Engineer: Which surface of the target, a dephospho-CoA kinase from Bacteroidota, does this 63-residue minibinder cover?

Target: MKEIVCLTGGMGSGKSTVARLLLEEGFAVYNSDDRAKALMLEPAVREEVETIFGSSAYAEDGSLNRSFLSKQIFSNPNRKVQLEAIIHPAVRTDFNLWLEQAKGKVVFKESALSIELGDPTCHSILVVHCPENIRIQRIKNRNPEWSIEEISVRLASQLTDEQRLTSGAQLLDNSSTLAALKVSLHQALTKWI

Starting binder: MDEEDIYDAIYRVYKLVKKGEDPEDAIETILEEAEEEHFFFSIEMQRVLEKRMRRMLDRMDKR

Structure prediction before any mutation:
């Protein structure tokens, strides 16, 4: 049975860098948001959506007609429940199939809110961490148009390091160089290699 | 609803409170907009987003 490690980290921590390193090392990584978007376009899911919402749910090029669907959901709350009843099980099924086919003793799952939502599939949580001053600099570099205030407001919504640690999560330090991160990642992975 | 949507919702609450809106009214307004904008929005996601909004407001000392 594979161990599912949920990868998380605060804004600017470098979680995406760790996900890339894991892929380069040959580990399987699942992103639920990416899969949900893709699944809405798959024939089986599309057929279910069209049964409830009609062919107008999709454009002629096969893309999702988001304007139509948003109007349907806004005007009829039961239709929102119906749509969620299609996509949530589809993502669950997709993840289980992906898990069966994934290689290795360990797999990684990216989730935006894994600690807060309490995702029952997570056997353990790996938190990518760096100090706030470093996170601020990294966020500013990536978003030069954002003011420090805008960055601070976004960071103020996140769990503290203390809150993450009391959840039983393991910390992976990303406050230094990429080379140091690779060493720390390999050390954290030792029990599954 | 992805991480960018979450951070945008948080900042929108802050902007409303900064303009003088009651914090509880701002939270409810943005939560309702997020539900209408994101058809994958769930009750559990709503509760977590609300907790994040309150955490931000507490830390920004705008109460």
């Amino acid at each position: 049975m594979k161990e599912i490690v949920c990868l998380t980290g605060g804004m600017g921590s470098g979680k995406s860098t760790v996900a890339r390193l894991l892929l380069e090392e040959g580990f399987a990584v699942y992103n639920s948001d990416d899969r949900a978007k893709a699944l809405m376009l798959e024939p089986a899911v599309r057929e279910e959506v069209e049964t409830i919402f009609g062919s107008s749910a999709y454009a002629e090029d096969g893309s999702l007609n988001r304007s139509f669907l948003s109007k349907q959901i806004f005007s009829n709350p039961n239709r929102k429940v119906q749509l969620e009843a299609i996509i949530h099980p589809a993502v669950r099924t997709d993840f289980n199939l992906w898990l069966e086919q994934a290689k290795g003793k360990v797999v990684f799952k990216e989730s935006a809110l894994s600690i807060e939502l309490g995702d029952p599939t997570c056997h353990s949580i790996l938190v990518v961490h760096c100090p706030e001053n470093i996170r601020i600099q990294r966020i500013k570099n990536r978003n030069p148009e954002w003011s420090i205030e805008e960055i601070s407001v976004r960071l103020a919504s996140q769990l503290t390091d203390e809150q993450r640690l009391t959840s039983g999560a393991q910390l992976l330090d990303n406050s230094s160089t990429l080379a140091a991160l690779k060493v720390s990642l390999h050390q954290a992975l030792t029990k599954w290699i | 609803m992805d991480e960018e949507d979450i951070y945008d919702a948080i900042y929108r609450v802050y902007k409303l409170v900064k303009k003088g809106e009651d914090p509880e009214d701002a939270i409810e307004t943005i939560l309702e907009e997020a539900e209408e904008e994101h058809f994958f929005f769930s009750i559990e996601m709503q509760r977590v987003l609300e907790k994040r909004m309150r955490r931000m407001l507490d830390r920004m000392d705008k109460r």

Analyst: Binder helices 1 and 3 cover target E149 to Q158 and a patch around L113 and E116. A binder loop reaches a greasy area around target M40 and I87. Every structure and binding outcome here comes from computation, not measurement.

Engineer: The starting design is our baseline. True or false: with D2S/Y11N/E37M/R52K, the binder no longer binds as well.

Analyst: True, it is predicted to bind less well. On helix 1, N11 still touches target R154 but loses the tyrosine's contacts with E150 and V153. K52 keeps the salt bridge to target E116, M37 gains a backbone hydrogen bond to target R66, and position 2 stays peripheral. No single substitution can be blamed.

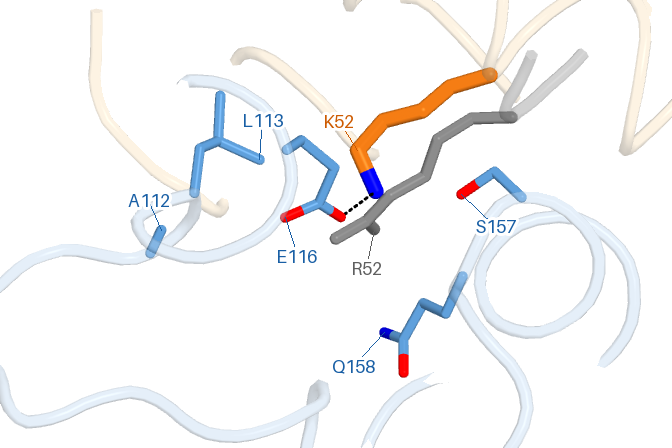
R52K near target L113, E116 and S157, with the old side chain gray, the new one orange and the target blue. The close-ups each come from a single predicted structure, whose polar contacts are dashed; the text follows the consensus of the predictions, so the two can differ.

Engineer: How would binding shift with R52H alone?

Analyst: It would likely weaken. This helix 3 position trades its salt bridge to target E116 for a hydrogen bond and adds packing on L113. Shorter, mostly neutral histidine may suit that acidic neighbor less well.

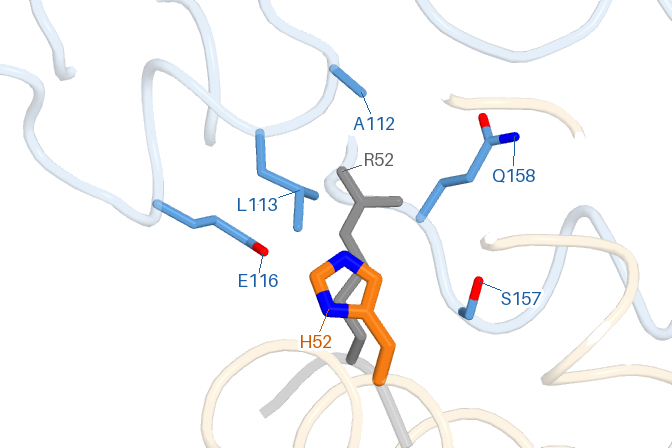
R52H beside target L113, E116 and S157.

Engineer: Explain what I10F does to binding.

Analyst: It is predicted to impair it. On helix 1, isoleucine touches target V153 and S157, but phenylalanine reaches only S157. The ring may be too bulky to sit close against this target helix.

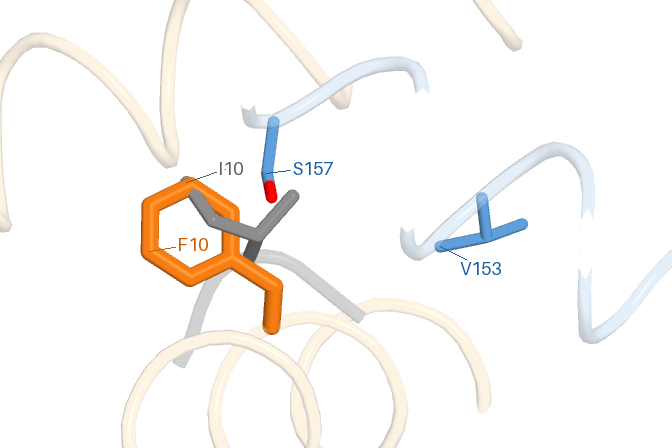
I10F with target V153 and S157.

Engineer: Does Y11Q/F41V/R55K/R59N bind more tightly than the baseline?

Analyst: No, about as tightly, in the prediction. The helix 3 replacements give up a salt bridge to target E116 and hydrogen bonds to the backbone from A156 to Q158. Q11 rests against target W146 and R154, while V41 keeps the backbone bond to K80. New packing elsewhere, including binder E28 on target F74, may compensate.

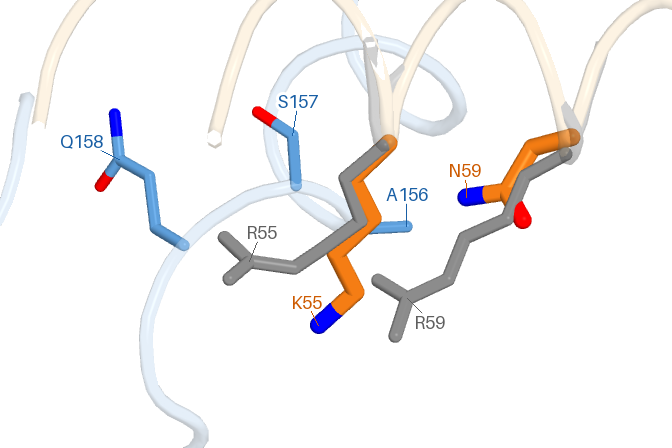
R55K/R59N near target A156, S157 and Q158, with the old binder overlaid on the new pose.

Engineer: True or false: with E35Q/F40I/F41Y/R59K, the binder falls behind the baseline.

Analyst: False; it is expected to bind about as well. Q35 on helix 2 gains hydrogen bonds to target S70 and K80, and loop residue Y41 nestles against L83, I87 and H88. However, I40 loses the ring's hydrophobic contacts and K59 the arginine's hydrogen bonds, so the changes may cancel. The baseline stays.

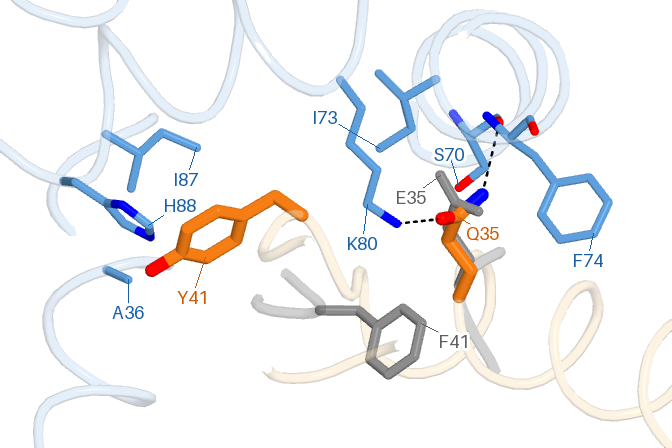
F41Y/E35Q near target S70, F74, K80 and I87, with the old binder overlaid on the new pose.

Engineer: How would binding shift if the binder took on M56F?

Analyst: It would likely weaken. Both helix 3 side chains touch target V153, A156 and S157, so their partners do not explain it. Contacts along binder helix 1 rearrange, hinting that a rigid ring fits less easily than flexible methionine.

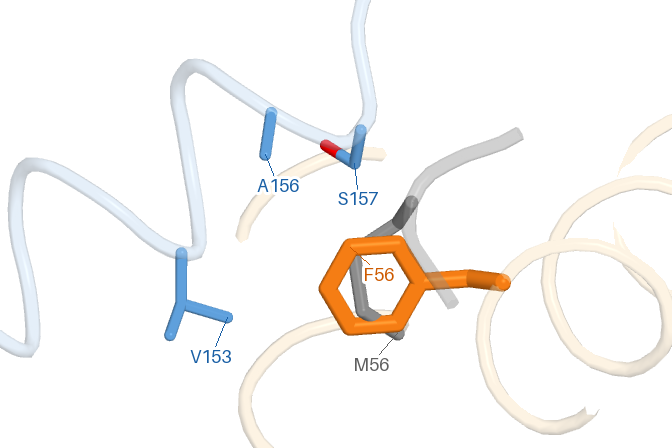
M56F against target V153, A156 and S157.

Engineer: Explain what M45V does.

Analyst: It leaves predicted binding about unchanged and is not kept. This helix 3 position moves from target L113 to L117, exchanging one hydrophobic partner for another.

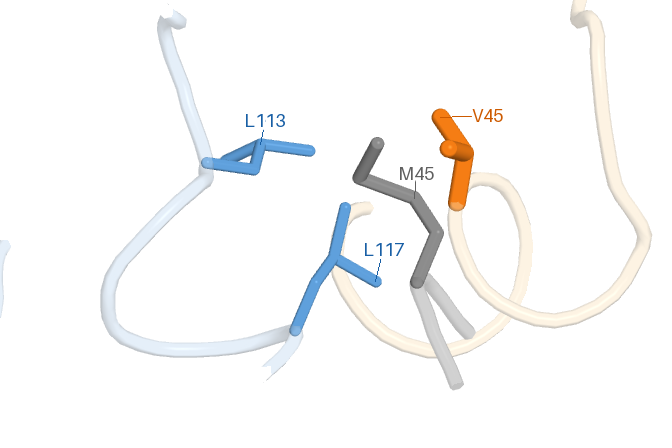
M45V with target L113 and L117.

Engineer: Does E3V/Y11E/Y14D/R55T bind more tightly?

Analyst: No, predicted binding is far weaker, with no reliable placement on the target. In the baseline, binder Y11 and Y14 hydrogen-bond to target E150 and E149, so acids there plausibly meet repulsion. E3's contact with target A112 and R55's salt bridge are also at stake, leaving the cause unresolved.

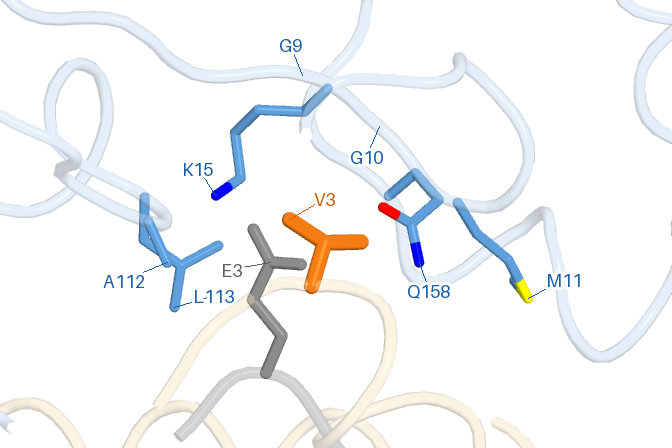
E3V near target M11, K15 and A112.

Engineer: True or false: with Y7L/Y11R/E36R/R52M, the binder no longer matches the baseline.

Analyst: True, it is predicted to bind far less well, and its position is too uncertain to read contacts. The substitutions remove both tyrosines lying against target R154, along with R52's salt bridge, while E36 has no steady partner to lose. The combined losses may be too much.

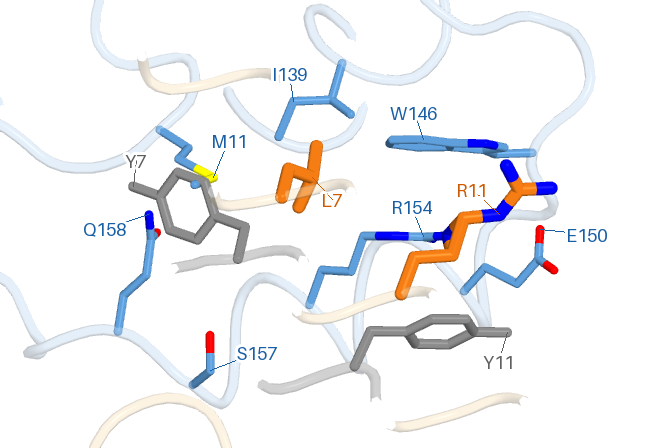
Y7L/Y11R near target M11, E150, R154 and Q158.

Engineer: How would binding shift with E3K/Y14E/E35Q/S42M?

Analyst: It would likely weaken greatly, and no trustworthy pose emerges. Binder E35 and S42 only graze the target in the baseline. Another acid facing target E149 is suspect, as is reversing binder E3's charge near target K15, but neither is isolated.

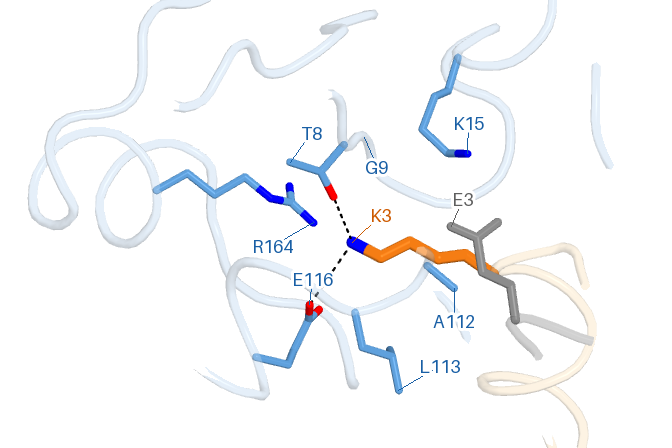
E3K near target K15, A112 and R164.

Engineer: Explain what Y7T does to binding.

Analyst: It enhances predicted binding and becomes the baseline. On helix 1, threonine keeps the packing on target M11 and R154, and hydrogen-bonds to R154 instead of Q158. Binder E3 now reaches target G10, M11 and Q158, perhaps because the smaller neighbor leaves room. Binder Y11 loses its hydrogen bond to target E150, so that bond seems dispensable.

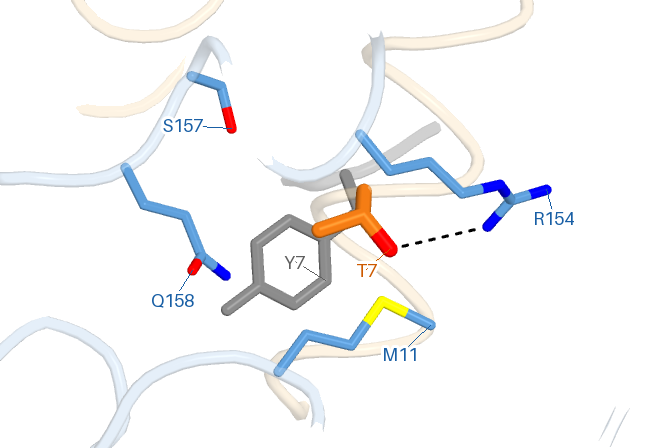
Y7T among target M11, R154 and Q158.

Engineer: Does F39P bind more tightly than this new baseline?

Analyst: No, about as tightly by prediction, and it is set aside. In the loop, proline retains target L64 and R66 but loses M40, L69 and L83. Its rigid backbone may offset the lost packing.

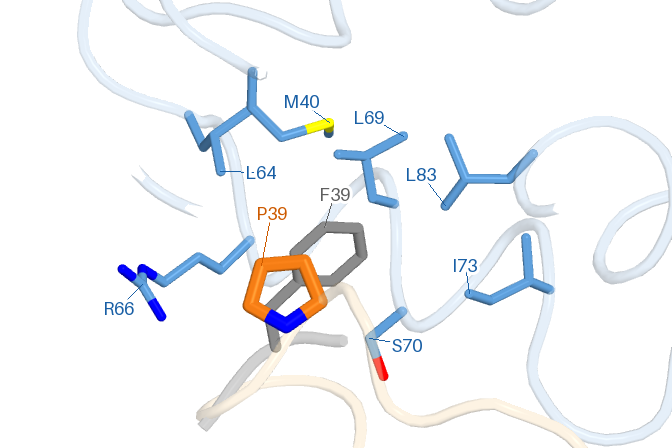
F39P near target M40, L64, R66 and L69.

Engineer: True or false: with F40L, the binder no longer binds as well.

Analyst: False; modelled binding is about the same, and F40 stays. In this baseline the loop phenylalanine only brushes target I87, and leucine only brushes K80, so little is exchanged.

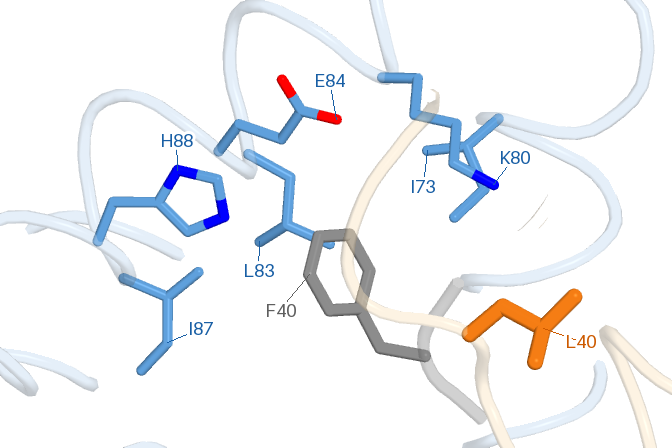
F40L near target K80 and I87.

Engineer: How would binding shift with E3V/E32Q/F40Y/R63N?

Analyst: It would likely weaken. Y40 gains hydrophobic packing and hydrogen bonds to target E84 and H88, and Q32 stays against F74. But V3 and N63 lose hydrogen bonds to target Q158 and S152, and binder T7 loses its bond to R154. Together, these losses may outweigh a richer loop interface.

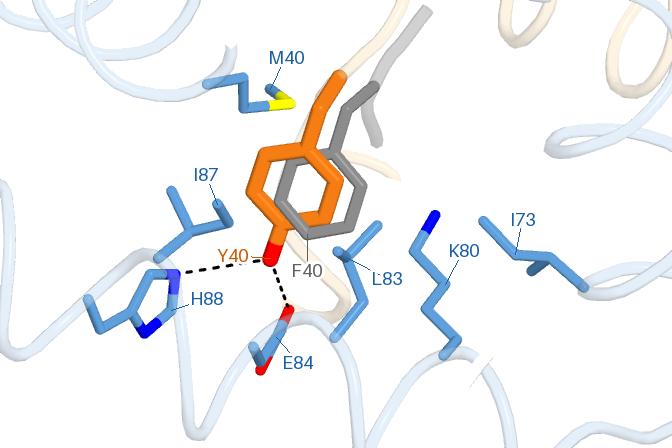
F40Y among target M40, E84, I87 and H88.

Engineer: Explain what K18N does.

Analyst: It is expected to impair binding. The helix 1 lysine forms a salt bridge with target E149, whereas short, neutral asparagine finds no lasting partner. That suggests positive charge and reach matter here.

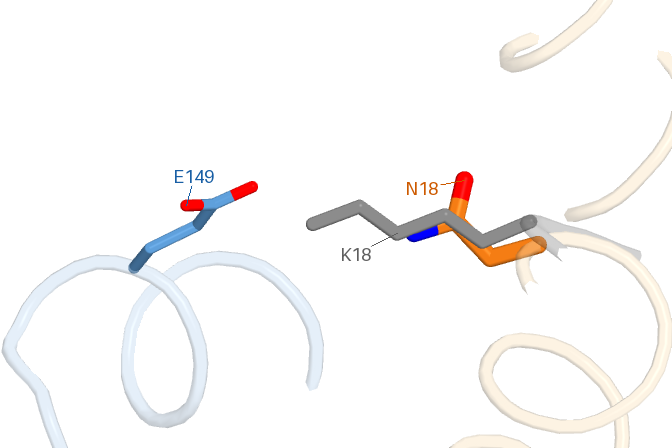
K18N beside target E149.

Engineer: Does I10A/E36R/F39P/R52A bind more tightly than the baseline?

Analyst: Yes, it is predicted to, and all four substitutions are kept. R36 on helix 2 makes a backbone hydrogen bond with target S70 and lies against F74, replacing contacts with S67. P39 touches target R66 and L69, and A10 only skims V153 and S157. A52 rests on S157, giving up the salt bridge to E116, which is therefore not essential. Binder E3 gains a salt bridge to target K15. Smaller side chains may let the helices settle better, but the credit belongs to the combination.

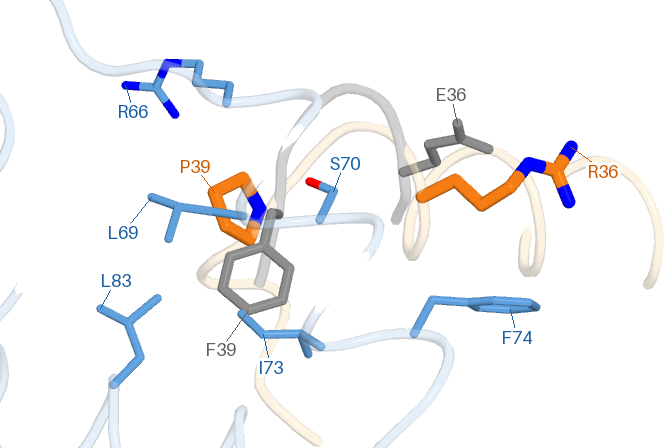
F39P/E36R near target R66, L69, S70 and F74, with the old binder overlaid on the new pose.

Engineer: Which design is best overall?

Analyst: The one carrying Y7T/I10A/E36R/F39P/R52A, with a confidently modelled interface and far better predicted binding than the start.

Final binder: MDEEDITDAAYRVYKLVKKGEDPEDAIETILEEAEREHPFFSIEMQRVLEKAMRRMLDRMDKR

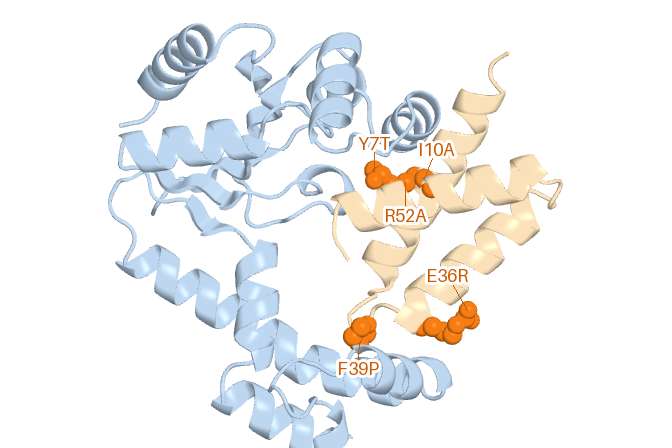
The final complex, with the target pale blue, the binder pale orange and the changed side chains as orange spheres.

Engineer: What does this target want from a binder?

Analyst: The predictions favor a close fit along target E149 to Q158: small, polar T7 at R154, flexible M56 on V153 and A156, and Y14 and positive K18 facing E149. They also favor acidic E3 near target K15, and alanines at binder 10 and 52, though only as part of a combination. Binder R55 and R59 bond to the target backbone, yet appear replaceable alongside other changes.

Hydrophobic M45 and V48 cover the target's L113 and L117 patch, while P39 and F40 occupy the area around L69 and I87. Both regions tolerate some variation. The predictions argue against phenylalanine at binder 10 or 56, histidine at 52, losing the lysine at 18 and, less certainly, acids facing target E149 and E150.